Designing a minibinder against the deamidase CheD

A cysteine in a loop, directly after a serine, was the most distinctive residue of the site studied here. It belonged to the chemoreceptor glutamine deamidase CheD from a Marinilabiliales bacterium, the target of a 92-residue minibinder. All structures and effects described here were computed rather than measured.

Target sequence: MKKTVYVNTGALAFGSENVILNSGAIGSCVVVTIFDKEKRIGAMAHIMLPGESPKKHKPSNKYAANAIRNLHNYFVETTSKSENLICCIVGGANVLRKKDDRLCRDIIKSVEEEILKNNLIISKRNVGDELRRTMQFDTSTGDVFYSIGNSGLSLLWSIDN

Starting binder sequence: EEEFAVDDDEFQDLMDDLREAQYEFIENGGDEETVDLIDDLLEFAATFFGDNGDDETEAELENAMSKMSKISGKDARKILKKIKRAERKFKR

Computed backbone of the complex, before any changes:
């Protein structure tokens, strides 16, 4: 039976075999998944803020730069080849319906910039707009699902598509 | 008891609103000590309201709120007001 691991805001987790990584609700945060399709190992980060952690904090996966560097470093440690890494991002919704949605713009931009800086390529993205999402990543198959609002799960990425 | 705490839209709206306020404080040139304190407030609030928080989590939240109340400025008061509203609504 598969085990679900919740990756709450600011958290980062890894999984393989019978592990499903579940983001929970995604509002203005951005969730990033990486799957090594050859080694069949995966990771998820639930990122809260753009940029880097302030100097006075311990390094924190709440920030885009810290989280994405830690995701990438994990796959360097597993000796994963970059061409095998599938990266998906979901979130950044203006759930509060503010006129100037600076946080959502900045976090999406920061996440995308940090992914590129770490030599990763985004395979699928579902970001922006105004509705909450969820994300489920089945590390045994590599399948990435998402929901929007009250919808059921839809397929975002699969090795067979 | 706590389920999947993240499916309460009002709770999630609060957490997103607090993130917006933190980001505004940072963008307005807020000092690092206050940013650290806001970070702690958000973490304790998420733990306390998202889980069936315990006495230790409540004490940490109250201590951080007390420190925050000593900081002048409308951004600090805005954050405290939002957390106090959440305490009334989501009290365990």
């Amino acid at each position: 039976m598969k085990k679900t691991v919740y990756v709450n805001t600011g958290a980062l987790a890894f999984g393989s075999e019978n592990v499903i990584l579940n983001s929970g609700a995604i509002g203005s945060c951005v969730v990033v998944t990486i799957f090594d399709k050859e080694k069949r190992i995966g990771a998820m980060a639930h990122i809260m803020l753009p940029g880097e952690s302030p100097k006075k904090h311990k390094p924190s996966n709440k920030y885009a730069a810290n989280a994405i560097r830690n995701l990438h470093n994990y796959f360097v440690e597993t000796t994963s080849k970059s061409e095998n890494l599938i990266c998906c991002i979901v979130g950044g919704a203006n759930v509060l319906r503010k006129k100037d949605d600076r946080l959502c713009r900045d976090i999406i931009k920061s996440v995308e910039e940090e992914i590129l800086k770490n030599n990763l390529i985004i395979s699928k993205r579902n970001v922006g707009d105004e509705l909450r999402r969820t994300m489920q990543f089945d590390t045994s198959t590599g399948d990435v699902f998402y929901s929007i609002g009250n919808s059921g799960l839809s397929l975002l990425w699969s090795i067979d598509n | 008891e706590e389920e999947f705490a993240v499916d309460d839209d009002e709770f999630q709206d609060l957490m997103d609103d607090l993130r917006e306020a933190q980001y505004e404080f940072i963008e307005n040139g807020g000092d690092e000590e206050t940013v650290d304190l806001i970070d702690d407030l958000l973490e304790f609030a998420a733990t306390f309201f998202g889980d069936n928080g315990d006495d230790e989590t409540e004490a940490e939240l109250e201590n951080a709120m007390s420190k925050m109340s000593k900081i002048s400025g409308k951004d600090a008061r805005k954050i405290l007001k939002k957390i106090k509203r959440a305490e009334r609504k989501f009290k365990r």

The binder's first helix ran past the target's Ser28 and Cys29, from Arg132 at one end to Arg102 and Asp106 at the other. Its second helix faced the target's Pro54 and Lys62. Each trial was made on, and compared with, the best design so far, called the current lead. Throughout, mutated residues belong to the binder and their contact partners to the target.

The first trial was Q12M+E20F, both in the first helix. Gln12 had rested against Ala25 and Arg132, while Glu20 lay on Lys98 and Leu103, close to the like charge of Asp101. Predicted affinity was higher, and the variant became the current lead. Met12 kept the same partners, and Phe20 extended its packing to Cys104. Replacing a repelled carboxylate with a ring beside a leucine plausibly helped, although the methionine may share the credit.

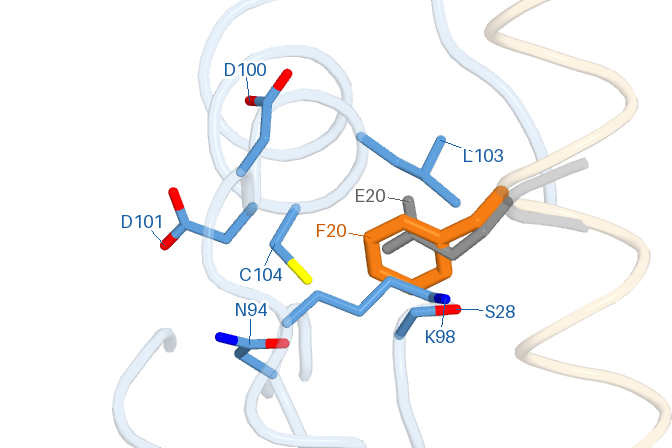
E20F near Lys98, Asp101, Leu103 and Cys104, with the old side chain gray, the new one orange and the target's residues blue. Throughout, dashed lines are the polar contacts of just the one model drawn; the text counts only contacts that most of the models share.

Next came D16E+D17L. Asp16 had hydrogen-bonded to the side chain and backbone of Ser28 and touched Val95 and Leu96; Asp17 lay on Leu96 and formed a salt bridge with Lys98. The modelled interaction got weaker. Glu16 preserved the hydrogen bonds, but Leu17 could only pack on Leu96, and the binder's Glu43 lost its bridge to Lys62. The missing charge pairs may explain the decline, as may the extra length at position 16.

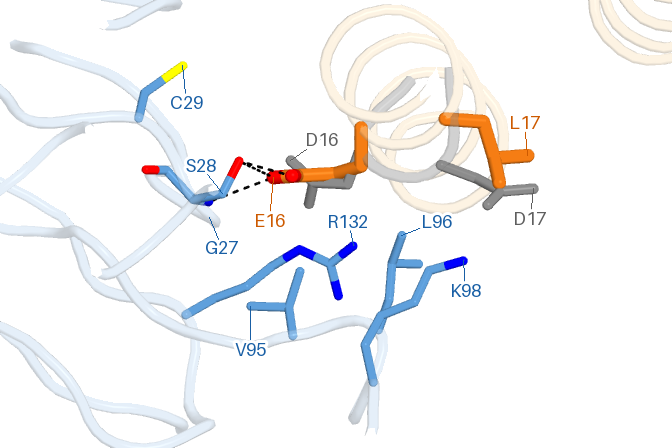
D16E+D17L among Ser28, Val95, Leu96 and Lys98.

E3M+D17Y changed Glu3, a loop residue without a steady partner, together with Asp17, the neighbour of Leu96 and Lys98. The pair was expected to hurt. No reliable pose emerged, but tyrosine, like leucine, could not have supplied a negative charge to Lys98.

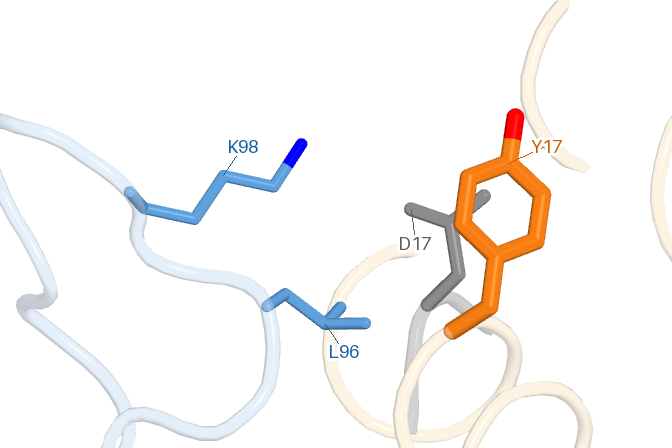
D17Y beside Leu96 and Lys98.

In D16S+D39S, serines replaced the aspartate bonded to Ser28 and a second-helix aspartate that bridged to Lys55 and Lys62 in the current lead. This variant was expected to be a weaker binder. Its placement was uncertain, though a short, neutral serine would probably be a poor substitute for either carboxylate.

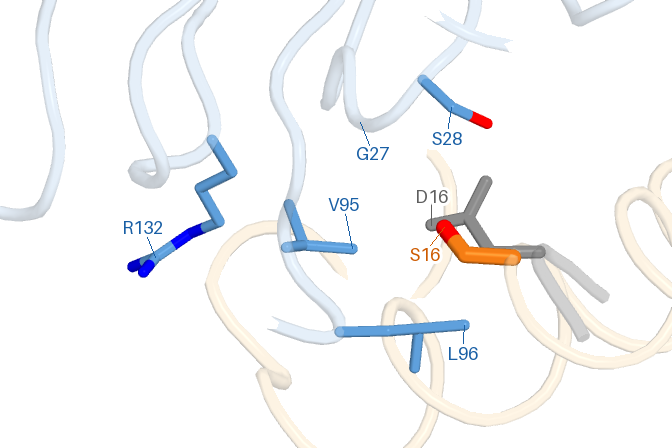
D16S with Gly27, Ser28, Val95, Leu96 and Arg132.

The fifth trial, E24I+E32Q, altered two peripheral residues: Glu24 grazed Arg102, and Glu32, in the second helix, leaned on Pro54. Predicted affinity was much lower, and the complex could not be modelled with confidence. Such modest contacts did not explain so large an effect.

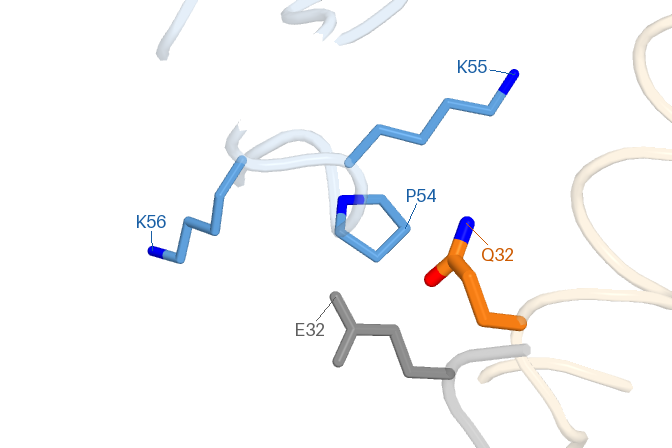
E32Q next to Pro54, Lys55 and Lys56.

Y23V+E43W followed. Tyr23, in the first helix, had lain among Leu49, Pro50, Arg102 and Leu103 while hydrogen-bonding to Asp106, and Glu43, in the second, had paired with Lys62. The mutations were expected to reduce affinity sharply. No dependable pose was found, but valine lacks the reach and hydroxyl of tyrosine, and tryptophan cannot form a salt bridge.

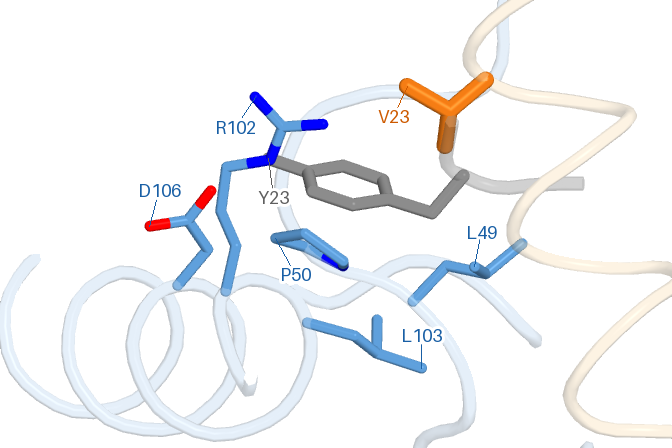
Y23V, laid onto the earlier design's pose, with Pro50, Arg102, Leu103 and Asp106.

Y23I+D36E replaced the same tyrosine along with Asp36, a second-helix residue salt-bridged to Lys55. The modelled interaction became far weaker, leaving the binder's position unresolved. Since glutamate retained the charge at position 36, suspicion fell mainly on isoleucine, which could neither mimic a flat ring nor bond to Asp106.

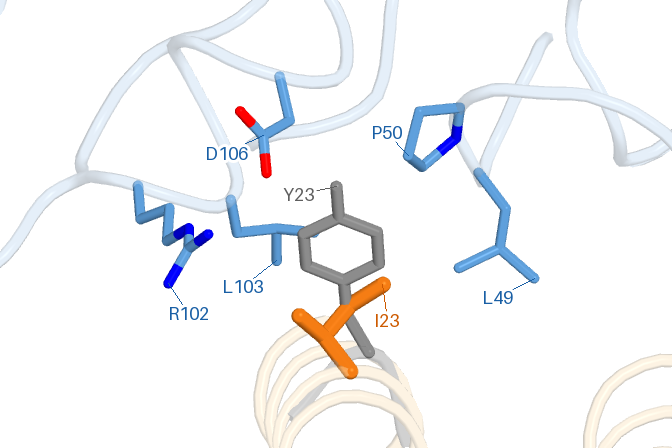
Y23I among Leu49, Pro50, Arg102, Leu103 and Asp106.

Q22L+V35A involved a packing contact from each helix, Gln22 against Leu49 and Val35 against Pro54. A weaker binder was predicted. Without a trustworthy pose the cause stayed open, although alanine may have been too small to reach the proline.

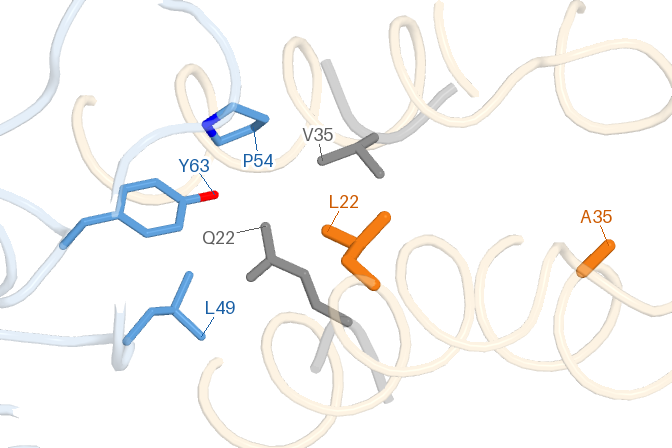
Q22L+V35A, laid onto the earlier design's pose, near Leu49, Pro54 and Tyr63.

The ninth trial, D16M+E27F, exchanged the aspartate at Ser28 and a first-helix glutamate lying near the like-charged Asp106. These changes were expected to hurt considerably, and no convincing arrangement of the chains resulted. Methionine could not have reproduced the hydrogen bonds to Ser28, a loss that may have outweighed any relief of repulsion.

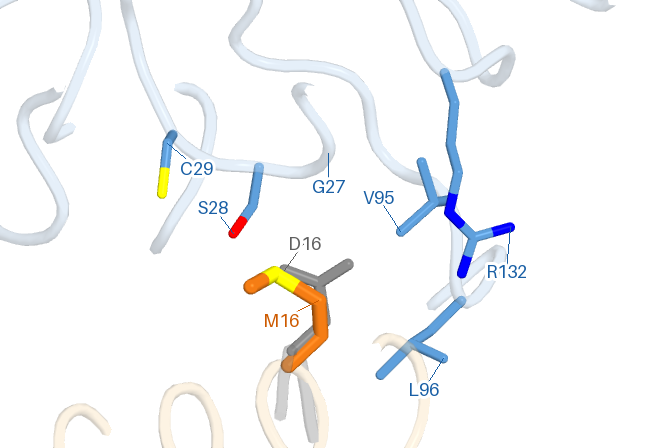
D16M with Ser28, Cys29, Val95 and Leu96.

D16T+Y23R altered both the residue bonded to Ser28 and the ring bonded to Asp106. Predicted affinity fell steeply. The pose was again uncertain, but threonine lacks a carboxylate, and arginine, though able in principle to pair with Asp106, would bring positive charge close to Arg102.

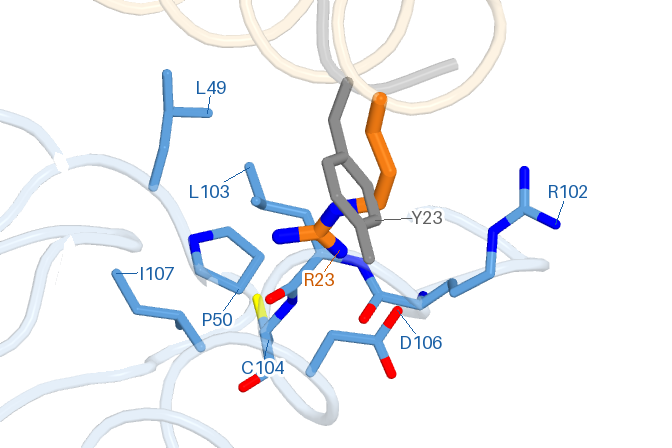
Y23R, laid onto the earlier design's pose, near Arg102, Leu103 and Asp106.

D8E+E27K+V35I combined mutations at Asp8, which had no steady partner in the first helix, Glu27, near Asp106, and Val35, on Pro54. The set was expected to enhance affinity and became the current lead. Lys27 formed a salt bridge with Asp106, Ile35 stayed on Pro54, and Glu8 remained free. Turning repulsion into attraction was a plausible cause, but the individual contributions were not separated.

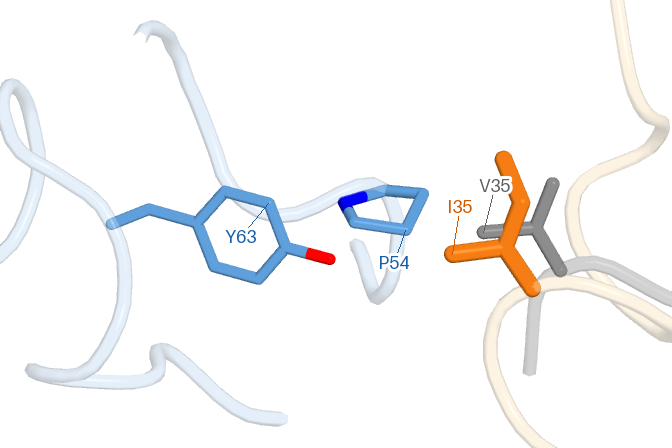
V35I beside Pro54 and Tyr63.

D36S+D39A concerned the second helix, where Asp36 bridged to Lys55 and Asp39 now only brushed Lys55, Lys62 and Tyr63. The result was expected to be a much weaker binder and could not be placed reliably. Removing neighbouring acids probably left this lysine-rich loop without enough complementary charge.

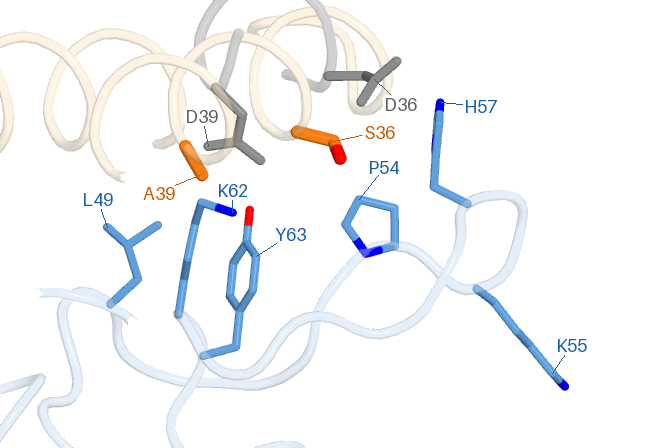
D36S+D39A facing Lys55, Lys62 and Tyr63.

E2N+F11Y changed Glu2, a loop residue just within reach of Tyr6, and Phe11, a first-helix residue with no consistent target contact. The modelled interaction got stronger, and both mutations were carried forward. Neither new side chain engaged the target steadily, so the contacts offered no explanation.

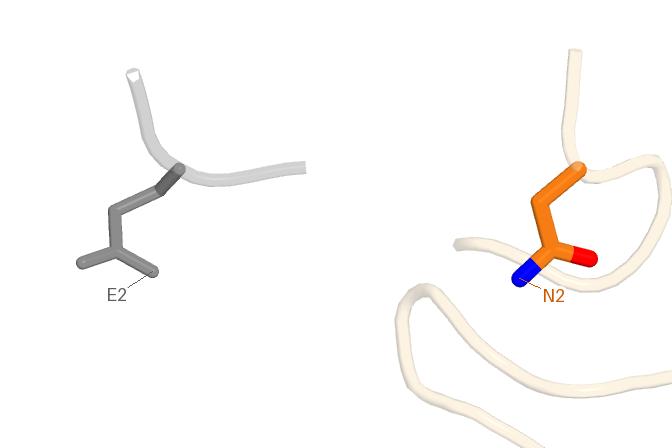
E2N, with the old binder laid onto the new pose and no target residue close enough to be drawn.

The fourteenth trial was D17E+R19A, both in the first helix. Asp17 had paired with Lys98, while Arg19 hydrogen-bonded to Ser28 and lay against Cys29, Met48 and Leu103. Predicted affinity was lower. Glu17 touched Leu96 but missed the salt bridge despite its charge, and Ala19 only skimmed Met48, Leu49 and Leu103. Side-chain length therefore seemed important at both positions.

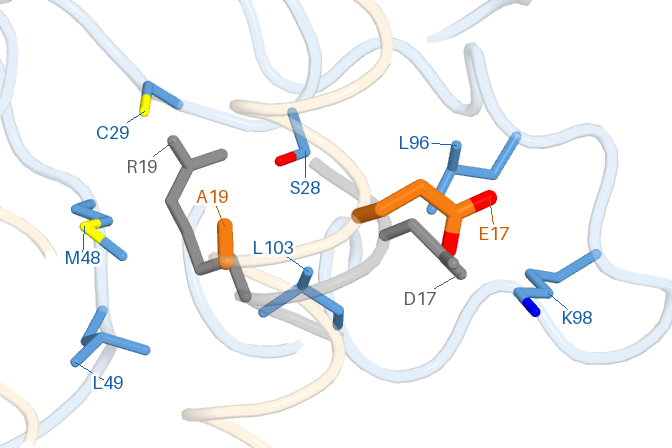
D17E+R19A with Ser28, Cys29, Met48, Lys98 and Leu103.

D9I+R19A+K91N removed the same arginine from beside Ser28 and Cys29, along with Asp9, in marginal contact with Arg132 from the first helix, and Lys91, a partnerless loop residue. The combination was expected to reduce affinity greatly. The binder shifted, Ala19 again made only glancing contacts, and neither Ile9 nor Asn91 found a steady partner. Loss of the arginine was the likely common cause in these two trials, though it did not account for the larger decline here.

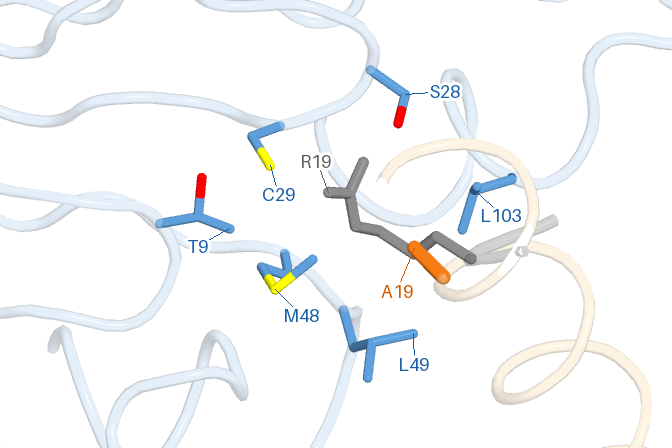
R19A near Ser28, Cys29, Met48, Leu49 and Leu103.

F20Q+K27E revisited Phe20, which lay on Lys98, Leu103 and Cys104, and Lys27, by now close to the like charge of Arg102. Predicted affinity was essentially unchanged, and the current lead was kept. Gln20 gave up Cys104 but hydrogen-bonded to Lys98, while Glu27 rested on Arg102 near Asp106. Position 20 thus appeared to tolerate a neutral polar residue, and either charge at position 27 met both an attractive and a repulsive neighbour. The two effects might also have cancelled.

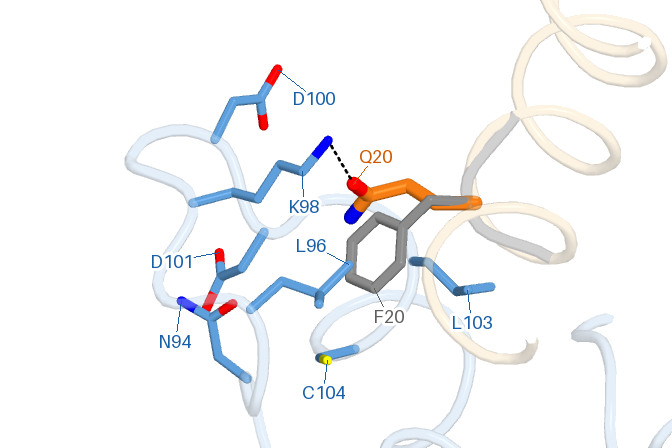
F20Q among Lys98, Asp101, Leu103 and Cys104.

In D13L+E43D, the outgoing Asp13 of the first helix had touched Leu96 and bridged to Arg132, and Glu43 had bridged to Lys62. This variant was expected to be a stronger binder and took over as the current lead. Leu13 packed against Val95, Asp43 kept the bridge, and the binder's Glu8 gained a hydrogen bond to the backbone of Ala25. A nonpolar side chain may have suited Val95, with the binder's Asp9 still available to pair with Arg132, but neither mutation was tested alone.

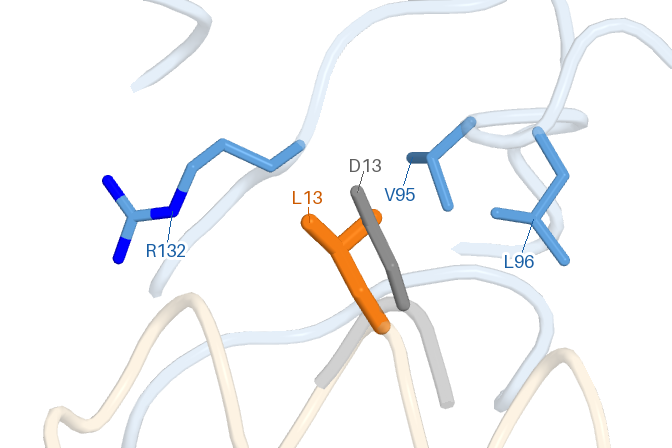
D13L beside Val95, Leu96 and Arg132.

D9I+F25L replaced Asp9, now salt-bridged to Arg132, and Phe25, a first-helix residue without steady target contact. The modelled interaction was about as strong as before, and the mutations were not retained. Ile9 packed on Arg132 and Leu25 stayed clear of the target, suggesting that packing could stand in for this salt bridge.

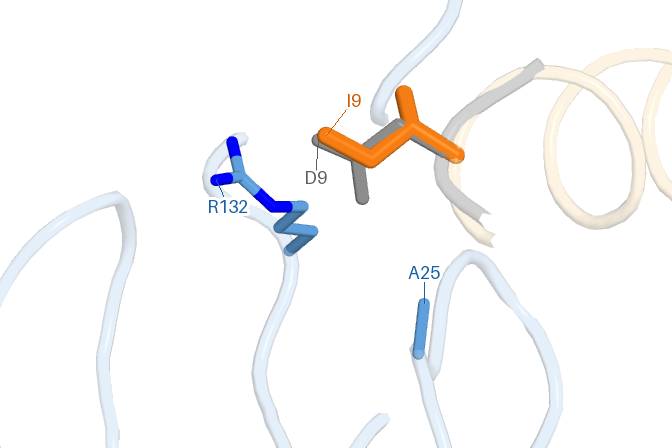
D9I near Ala25 and Arg132.

The best design overall was that of the seventeenth trial, carrying E2N+D8E+F11Y+Q12M+D13L+E20F+E27K+V35I+E43D. Its interface was modelled with confidence, and its predicted affinity was far higher than that of the starting design.

Final binder sequence: ENEFAVDEDEYMLLMDDLRFAQYEFIKNGGDEETIDLIDDLLDFAATFFGDNGDDETEAELENAMSKMSKISGKDARKILKKIKRAERKFKR

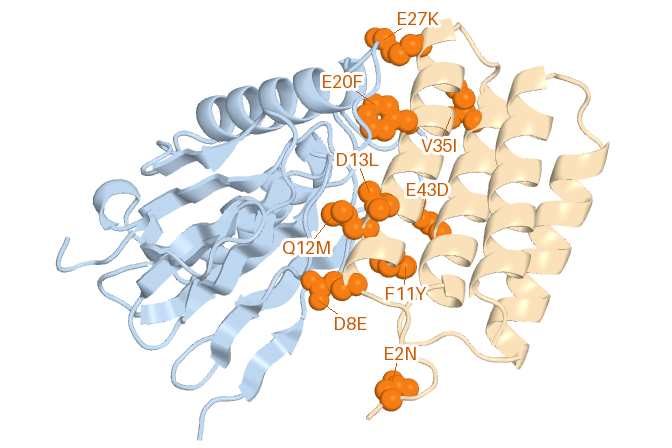
The final complex, with the target pale blue, the binder pale orange and the side chains that differ from the start as orange spheres.

Because mutations always came in groups, the preferences of this target remained inferences. The predictions favored a first helix anchored by Asp16 at the target's Ser28, Arg19 reaching to Ser28 and Met48, and Tyr23 lying between Pro50 and Leu103 with its hydroxyl on Asp106. They also favored a short acid at binder position 17, opposite the target's Lys98. Every variant that replaced one of these residues had lower predicted affinity, even when the charge was conserved.

Around these anchors, the predictions favored nonpolar side chains at binder positions 12 and 13, facing the target's Ala25 and Val95, and an uncharged residue at position 20, beside Leu103. Positions 9 and 27 appeared more tolerant. On the second helix, the favored pattern was a branched nonpolar residue at position 35 and acids at positions 36, 39 and 43, toward the target's Lys55 and Lys62. The changes to avoid, by these predictions, were stripping those acids, shortening the binder's Arg19, and giving up the carboxylate of its Asp16 or the ring of its Tyr23.